The target was an HPr-rel-A system PqqD family protein from Bacteroidota: MRIKPTIAINDNGFLFDPNTGESYTTNPVGREIVFHLKNGMQENEIKEEIRARYDVEEITLEKNMIDFFAMLKHYNLSEEKDK

The starting binder was a nanobody: EVQLVESGGGLVQPGGSLTLSCAASGFTVSENYMAWYRQAPGKKRELVAGINSDGSKGYMDSVKGRFTISRDNAKNSVYLQMNSLRAEDTAVYYCARLEKIHPFLWRAAHWGQGTLVTVSS

A model of the two together, with the target as the first chain:
């Protein structure tokens, strides 16, 4: 998956969808995930980058990342790659 | 009904100070992530400062050291103390309640009407 190119993103983890007028903010972990998705990194690579930077349990991170990606899709902030 | 009412905007000279207030009703400020946003003419709305329910605070880089976010739980209110104001701080300032939709993600669910801050000599 990737972040839709229409979504405005800044370095502080702010996301804005001009089509809906909705604003979102992330914590430091969410900001890094969004940054990596924007740069085309794959899910397992993102997980390993987060685990290298944060003291988090792998199973907890995996669950939270799966839910995070589902929320991005639910709010129409992301799209499938190579379609 | 959730309401957010901003006040305290006005005209101020560069280097001056203002205190913005946000009176909240319909929810408890201390149980929520509260934030100040601003929008200058012709620009996109941007996050200025936030205060989480645990009291932790965050600021955009350009206001760090000049602006302070705080809250008063007894008055159910959030404040933005703005010092050393610059022309680029000229904007409409909005108070917002952020709803947690995921451990990593919040959505701005409620907005005030905004208060205008003009920094001009």
């Amino acid at each position: 998956m990737r972040i839709k190119p229409t979504i405005a993103i800044n370095d502080n983890g702010f996301l804005f969808d001009p089509n809906t007028g909705e604003s979102y903010t992330t914590n430091p972990v969410g900001r890094e995930i969004v940054f990596h998705l924007k740069n085309g990194m794959q899910e397992n690579e993102i997980k390993e980058e987060i685990r290298a930077r944060y003291d988090v349990e792998e199973i907890t991170l995996e669950k939270n990342m799966i839910d995070f990606f589902a929320m991005l899709k639910h709010y129409n902030l992301s799209e499938e790659k190579d379609k | 009904e959730v309401q957010l009412v901003e006040s305290g905007g006005g005209l101020v000279q560069p280097g001056g100070s203002l205190t913005l207030s946000c009176a909240a009703s319909g929810f408890t400020v201390s149980e929520n992530y509260m934030a100040w946003y601003r929008q200058a003419p012709g620009k996109k709305r941007e996050l200025v400062a936030g205060i989480n329910s645990d009291g932790s605070k965050g600021y955009m880089d350009s206001v760090k050291g000049r602006f302070t976010i705080s809250r008063d739980n007894a008055k159910n209110s959030v404040y933005l103390q703005m010092n050393s104001l610059r022309a680029e701080d000229t904007a409409v300032y909005y108070c917002a309640r952020l709803e947690k939709i995921h451990p990593f993600l919040w959505r701005a669910a409620h907005w005030g009407q905004g208060t205008l801050v003009t920094v001009s000599s």

The site spanned target strands carrying F14 and S23 to T26, a loop at D11 and N12, and a hydrophobic helical patch of F68, M71, L72 and Y75. The binder's CDR3 reached this patch and paired its backbone with the target's, through binder A108 to S23 and binder W106 to T25. Numbering is sequential along each chain, not an antibody scheme. All structures and binding outcomes were computed, and none was measured.

## Step 1: positions 98 and 104

L to F at position 98 and F to Q at position 104 were evaluated together, and the predicted effect on binding was favorable. The leucine had touched only target T25, whereas the ring also covered F14, S23 and Y24. Binder Q104 gave up several packing contacts but hydrogen-bonded to target N27, and the pose shifted. Broader strand coverage may have helped, though neither mutation was isolated. Both were carried forward.

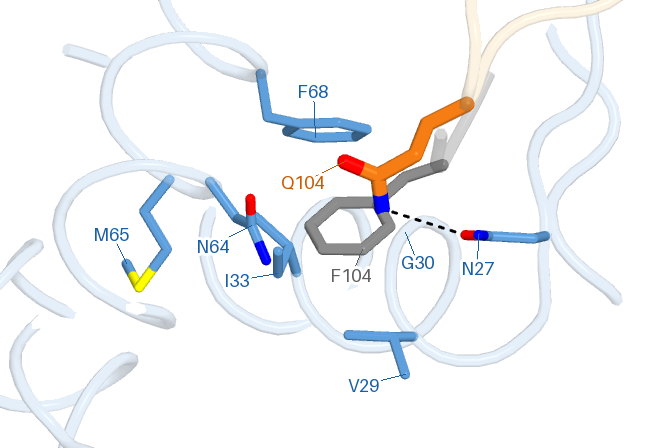
F to Q at position 104 near target N27 and F68, with the old side chain gray, the new one orange and target residues blue. Only one of the repeated predictions is pictured each time, with dashes for its possible hydrogen bonds; the text counts only contacts that most of the models share.

## Step 2: positions 58 and 105

G to K at position 58 with L to I at position 105 seemed to hurt predicted binding, and both were dropped. Position 58 traded a hydrogen bond to target N10 for one to N12. In a shifted pose, the branched isoleucine left target M71 and Y75 for T26 and F68, perhaps fitting the helix less well.

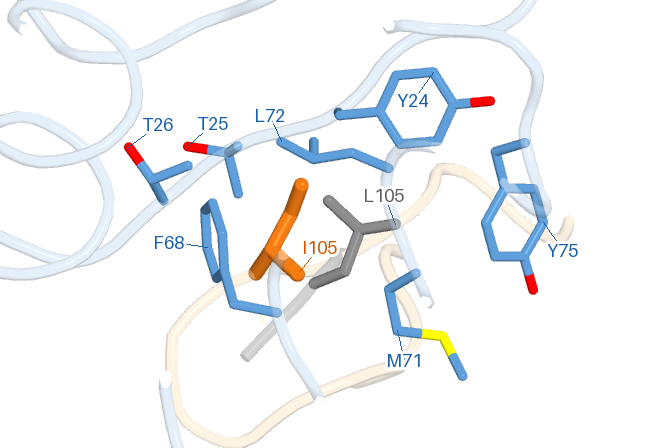
L to I at position 105, with target Y24, F68, M71 and Y75.

## Step 3: positions 57, 98 and 104

For K to T at position 57, F to L at position 98 and Q to F at position 104, the computed verdict was detrimental. Binder F104 recovered its original packing, but L98 reached only target T25, and T57 lost the backbone hydrogen bond to target N12. The step 1 design stood.

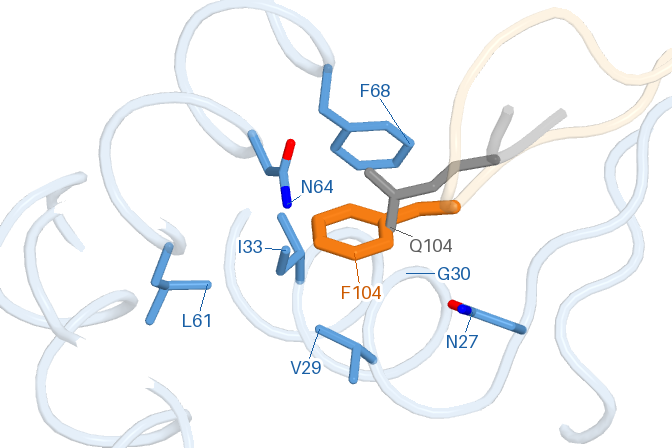
Q to F at position 104, with target N27, V29, I33 and F68.

## Step 4: positions 56, 98 and 104

S to N at position 56, F to L at position 98 and Q to F at position 104 brought a predicted loss in complex formation. Strand coverage shrank again, and this time position 56 lost its bond to target N12. Either could explain why the variant fell short.

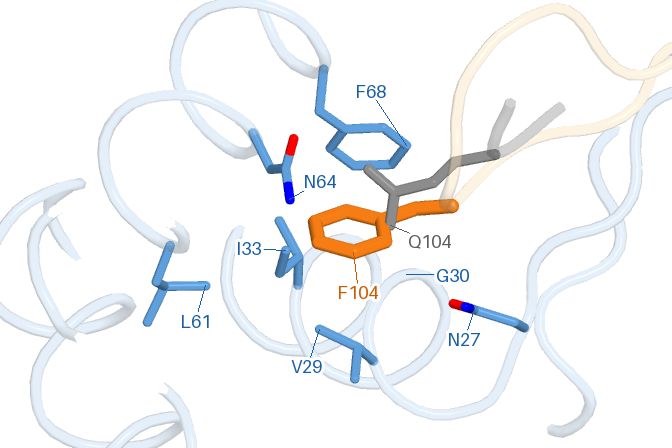
Q to F at position 104, beside target G30, N64 and F68.

## Step 5: positions 54, 98 and 108

The computed call on D to P at position 54, F to L at position 98 and A to P at position 108 was strongly unfavorable. The variant could not be placed reliably. Binder D54 had formed a salt bridge with target R31, and binder A108 had paired with target S23. Proline lacks both charge and an amide hydrogen, so it plausibly disrupted these links.

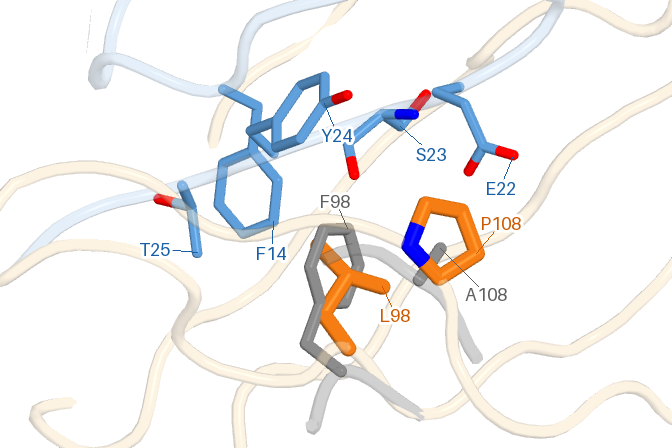
F to L at position 98 and A to P at position 108, laid onto the earlier pose beside target F14 and S23.

## Step 6: positions 98 and 105

F to L at position 98 with L to M at position 105 appeared to weaken modelled binding, and neither was kept. Methionine extended to target L77, but the leucine lost target S23 and Y24. Extra reach apparently did not compensate for the missing ring.

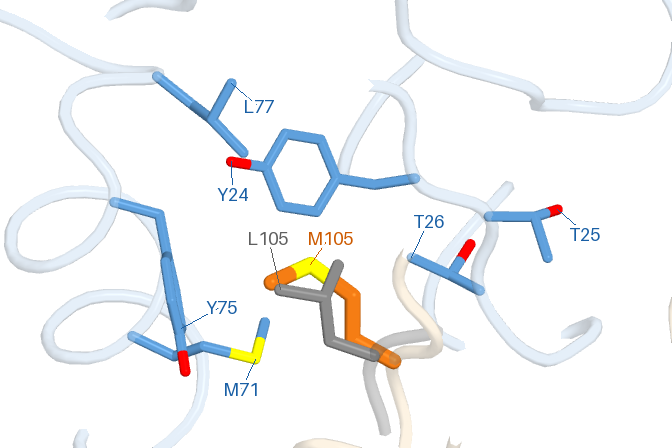
L to M at position 105, with target M71, Y75 and L77.

## Step 7: positions 35 and 59

A to S at position 35 with Y to F at position 59 drew a detrimental verdict in the prediction. Position 59 kept its backbone bond to target D11, while binder positions 35 and 47 lost contact with target F14. A polar serine may have suited that aromatic neighbor poorly, although the alanine had only grazed it.

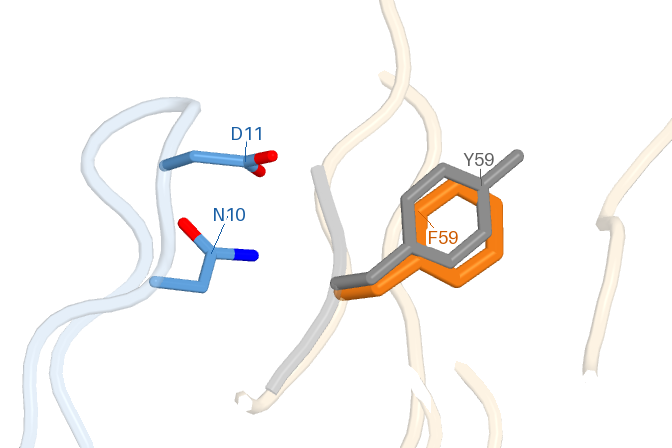
Y to F at position 59, with target N10 and D11.

## Step 8: positions 54 and 57

D to Y at position 54 and K to Y at position 57 meant an expected loss for the complex. Neither tyrosine found a lasting contact, and the salt bridge to target R31 and backbone bonds to N12 disappeared. The step 1 design remained the best design so far.

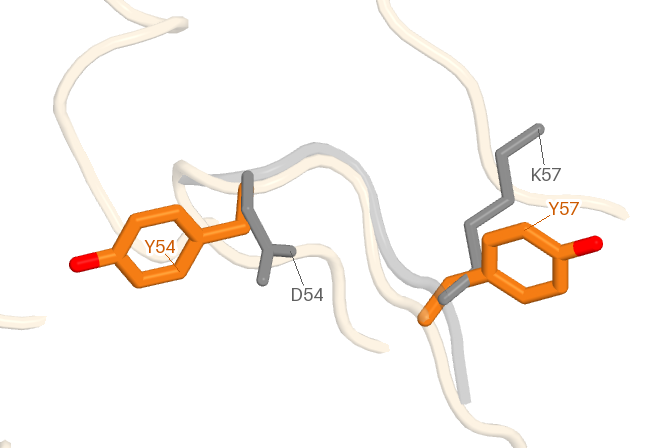
D to Y at position 54 and K to Y at position 57, with the old binder laid onto the new pose.

## Step 9: positions 52 and 105

N to L at position 52 and L to M at position 105 were assessed together, and the predicted call was favorable. Binder L52 kept target F14 and added R31, whose long aliphatic stem can suit a nonpolar neighbor. Methionine again added target L77. Both mutations were carried forward, with the wider packing a likely reason for the gain.

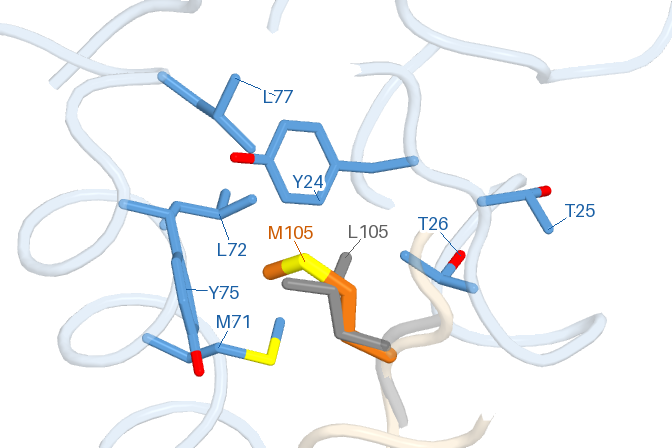
L to M at position 105, among target Y24, M71, Y75 and L77.

## Step 10: positions 33 and 105

Y to D at position 33 with M to L at position 105 seemed to matter little for predicted binding. Aspartate added a hydrogen bond to target T25, while leucine gave up target L77 and some backbone bonds vanished elsewhere. These effects may have cancelled, and the step 9 design stood.

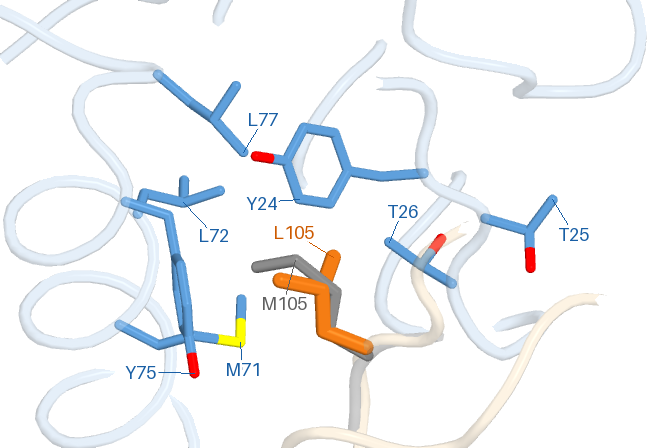
M to L at position 105, with target Y24, Y75 and L77.

## Step 11: positions 33, 57 and 105

For Y to D at position 33, K to D at position 57 and M to F at position 105, the computed verdict was strongly beneficial. The ring kept target M71 and Y75 and exchanged Y24 and L77 for T26, F68 and L72, suggesting a better fit in the hydrophobic patch. Binder D33 again bonded to target T25. Position 57 still only brushed target D11 and N12, so contacts did not reveal what its charge reversal did. All three were kept.

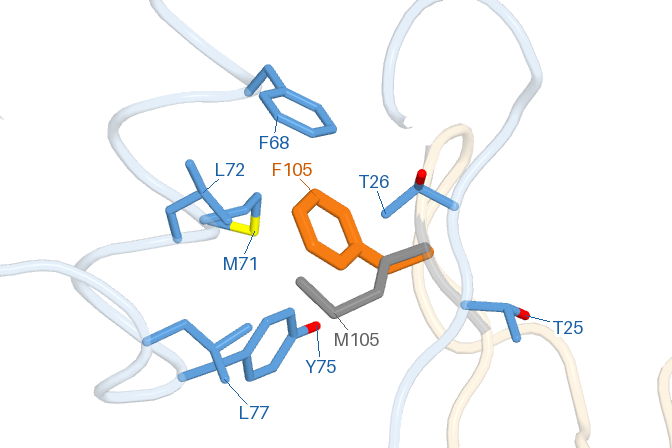
M to F at position 105, with target F68, M71, L72 and Y75.

## Step 12: positions 57 and 98

D to T at position 57 with F to L at position 98 produced a large predicted loss in complex formation. No dependable pose emerged. Because binder D57 had made so little contact, removal of the ring from the target's strands was the likelier cause, though unproven.

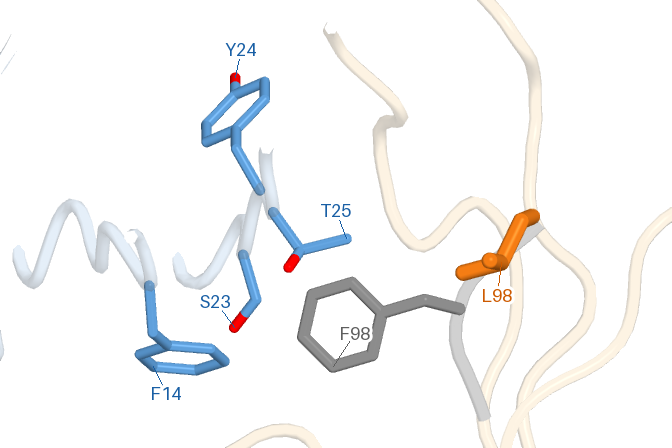
F to L at position 98, with target F14, S23, Y24 and T25.

## Step 13: positions 34, 50 and 52

M to F at position 34, G to Y at position 50 and L to I at position 52 were evaluated as strongly unfavorable for modelled binding. Tyrosine packed against target N12 and F14, but isoleucine retained only F14, and binder D33 lost target T25. Bulk in place of glycine may have displaced its neighbors. Binder F34 made no consistent contact.

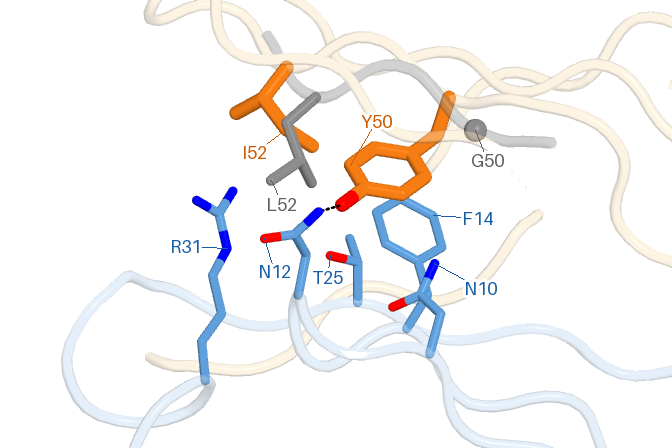
G to Y at position 50 and L to I at position 52, with target N12, F14 and R31.

## Step 14: positions 102 and 104

H to F at position 102 with Q to S at position 104 seemed to hurt predicted binding badly. Phenylalanine still touched target M71 but could not replace histidine's hydrogen bond to D67. The short serine lost the backbone pairing with target N27 and only skimmed F68.

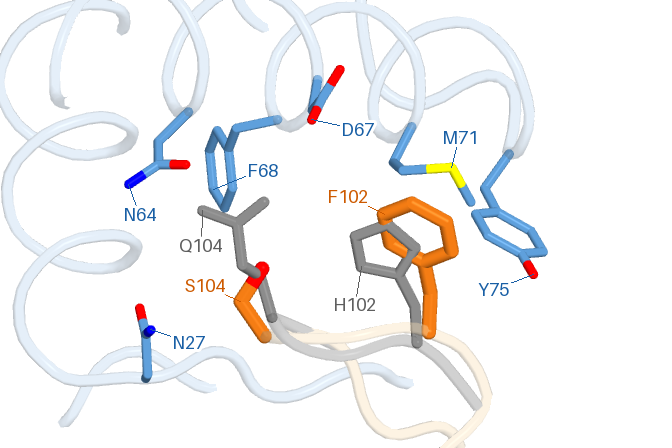
H to F at position 102 and Q to S at position 104, with target N27, D67 and M71.

## Step 15: positions 98 and 105

The computed verdict on F to L at both positions 98 and 105 was strongly detrimental. The binder had no trustworthy placement, leaving no new contacts to interpret. The rings had covered the target's strands and helical patch, and leucines probably filled too little of those surfaces.

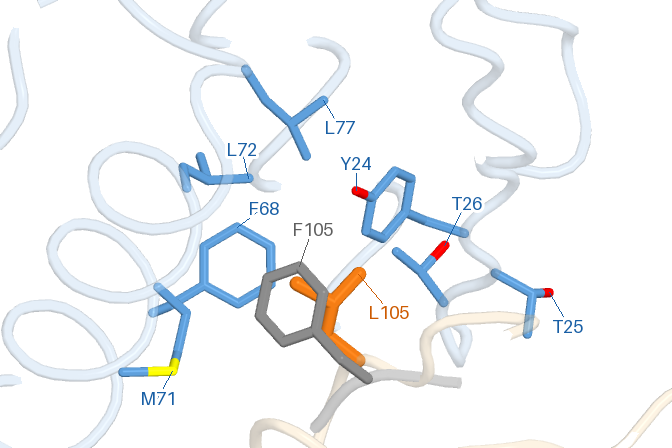
F to L at position 105, with target T26, F68, M71 and L72.

## Step 16: positions 59 and 101

Y to R at position 59 and I to F at position 101 led to a large expected loss for the complex. The new ring added target M71, but arginine lost the backbone hydrogen bonds to target D11. Loosening that loop may have outweighed the added packing.

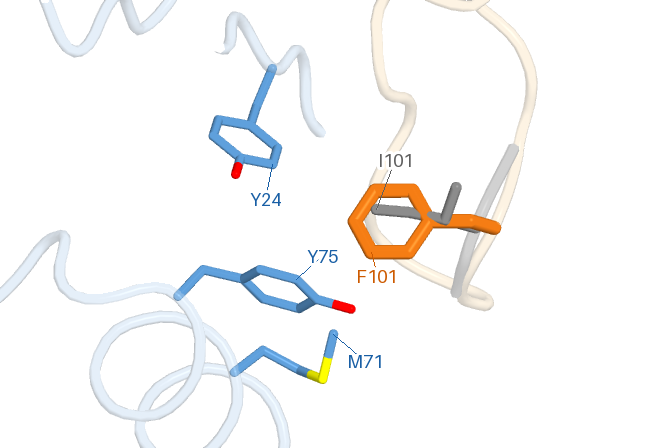
I to F at position 101, with target Y24, M71 and Y75.

## The resulting design

The best design overall came from step 11 and was predicted to bind far better than the start: EVQLVESGGGLVQPGGSLTLSCAASGFTVSENDMAWYRQAPGKKRELVAGILSDGSDGYMDSVKGRFTISRDNAKNSVYLQMNSLRAEDTAVYYCARFEKIHPQFWRAAHWGQGTLVTVSS

It carried D33, L52, D57, F98, Q104 and F105 as its changes.

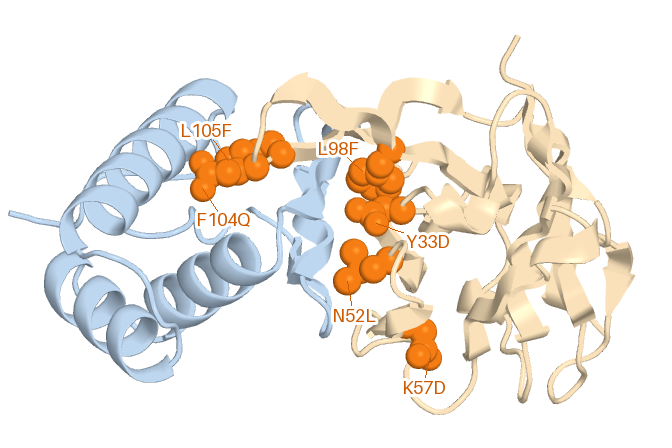
The final complex, with the target pale blue, the binder pale orange and side chains that differ from the start as orange spheres.

The predictions favored aromatic rings at binder position 98, across target F14 and S23 to T25, and at position 105, against target F68, M71, L72 and Y75. Every variant restoring leucine at 98 fared worse, although mutations always came in groups, so individual credit remained an inference.

Around those rings, the favored binder had leucine at 52 against target F14 and R31, and polar residues at 33, 102 and 104, facing target T25, D67 and N27 respectively. Backbone hydrogen bonds tied binder W106 and A108 to the target's strand, and CDR2 to target N10 through N12. The predictions disfavored combinations that put proline at 54 and 108, added bulk at 50, removed the polar contacts at 102 and 104, or loosened CDR2, even when they gained packing elsewhere.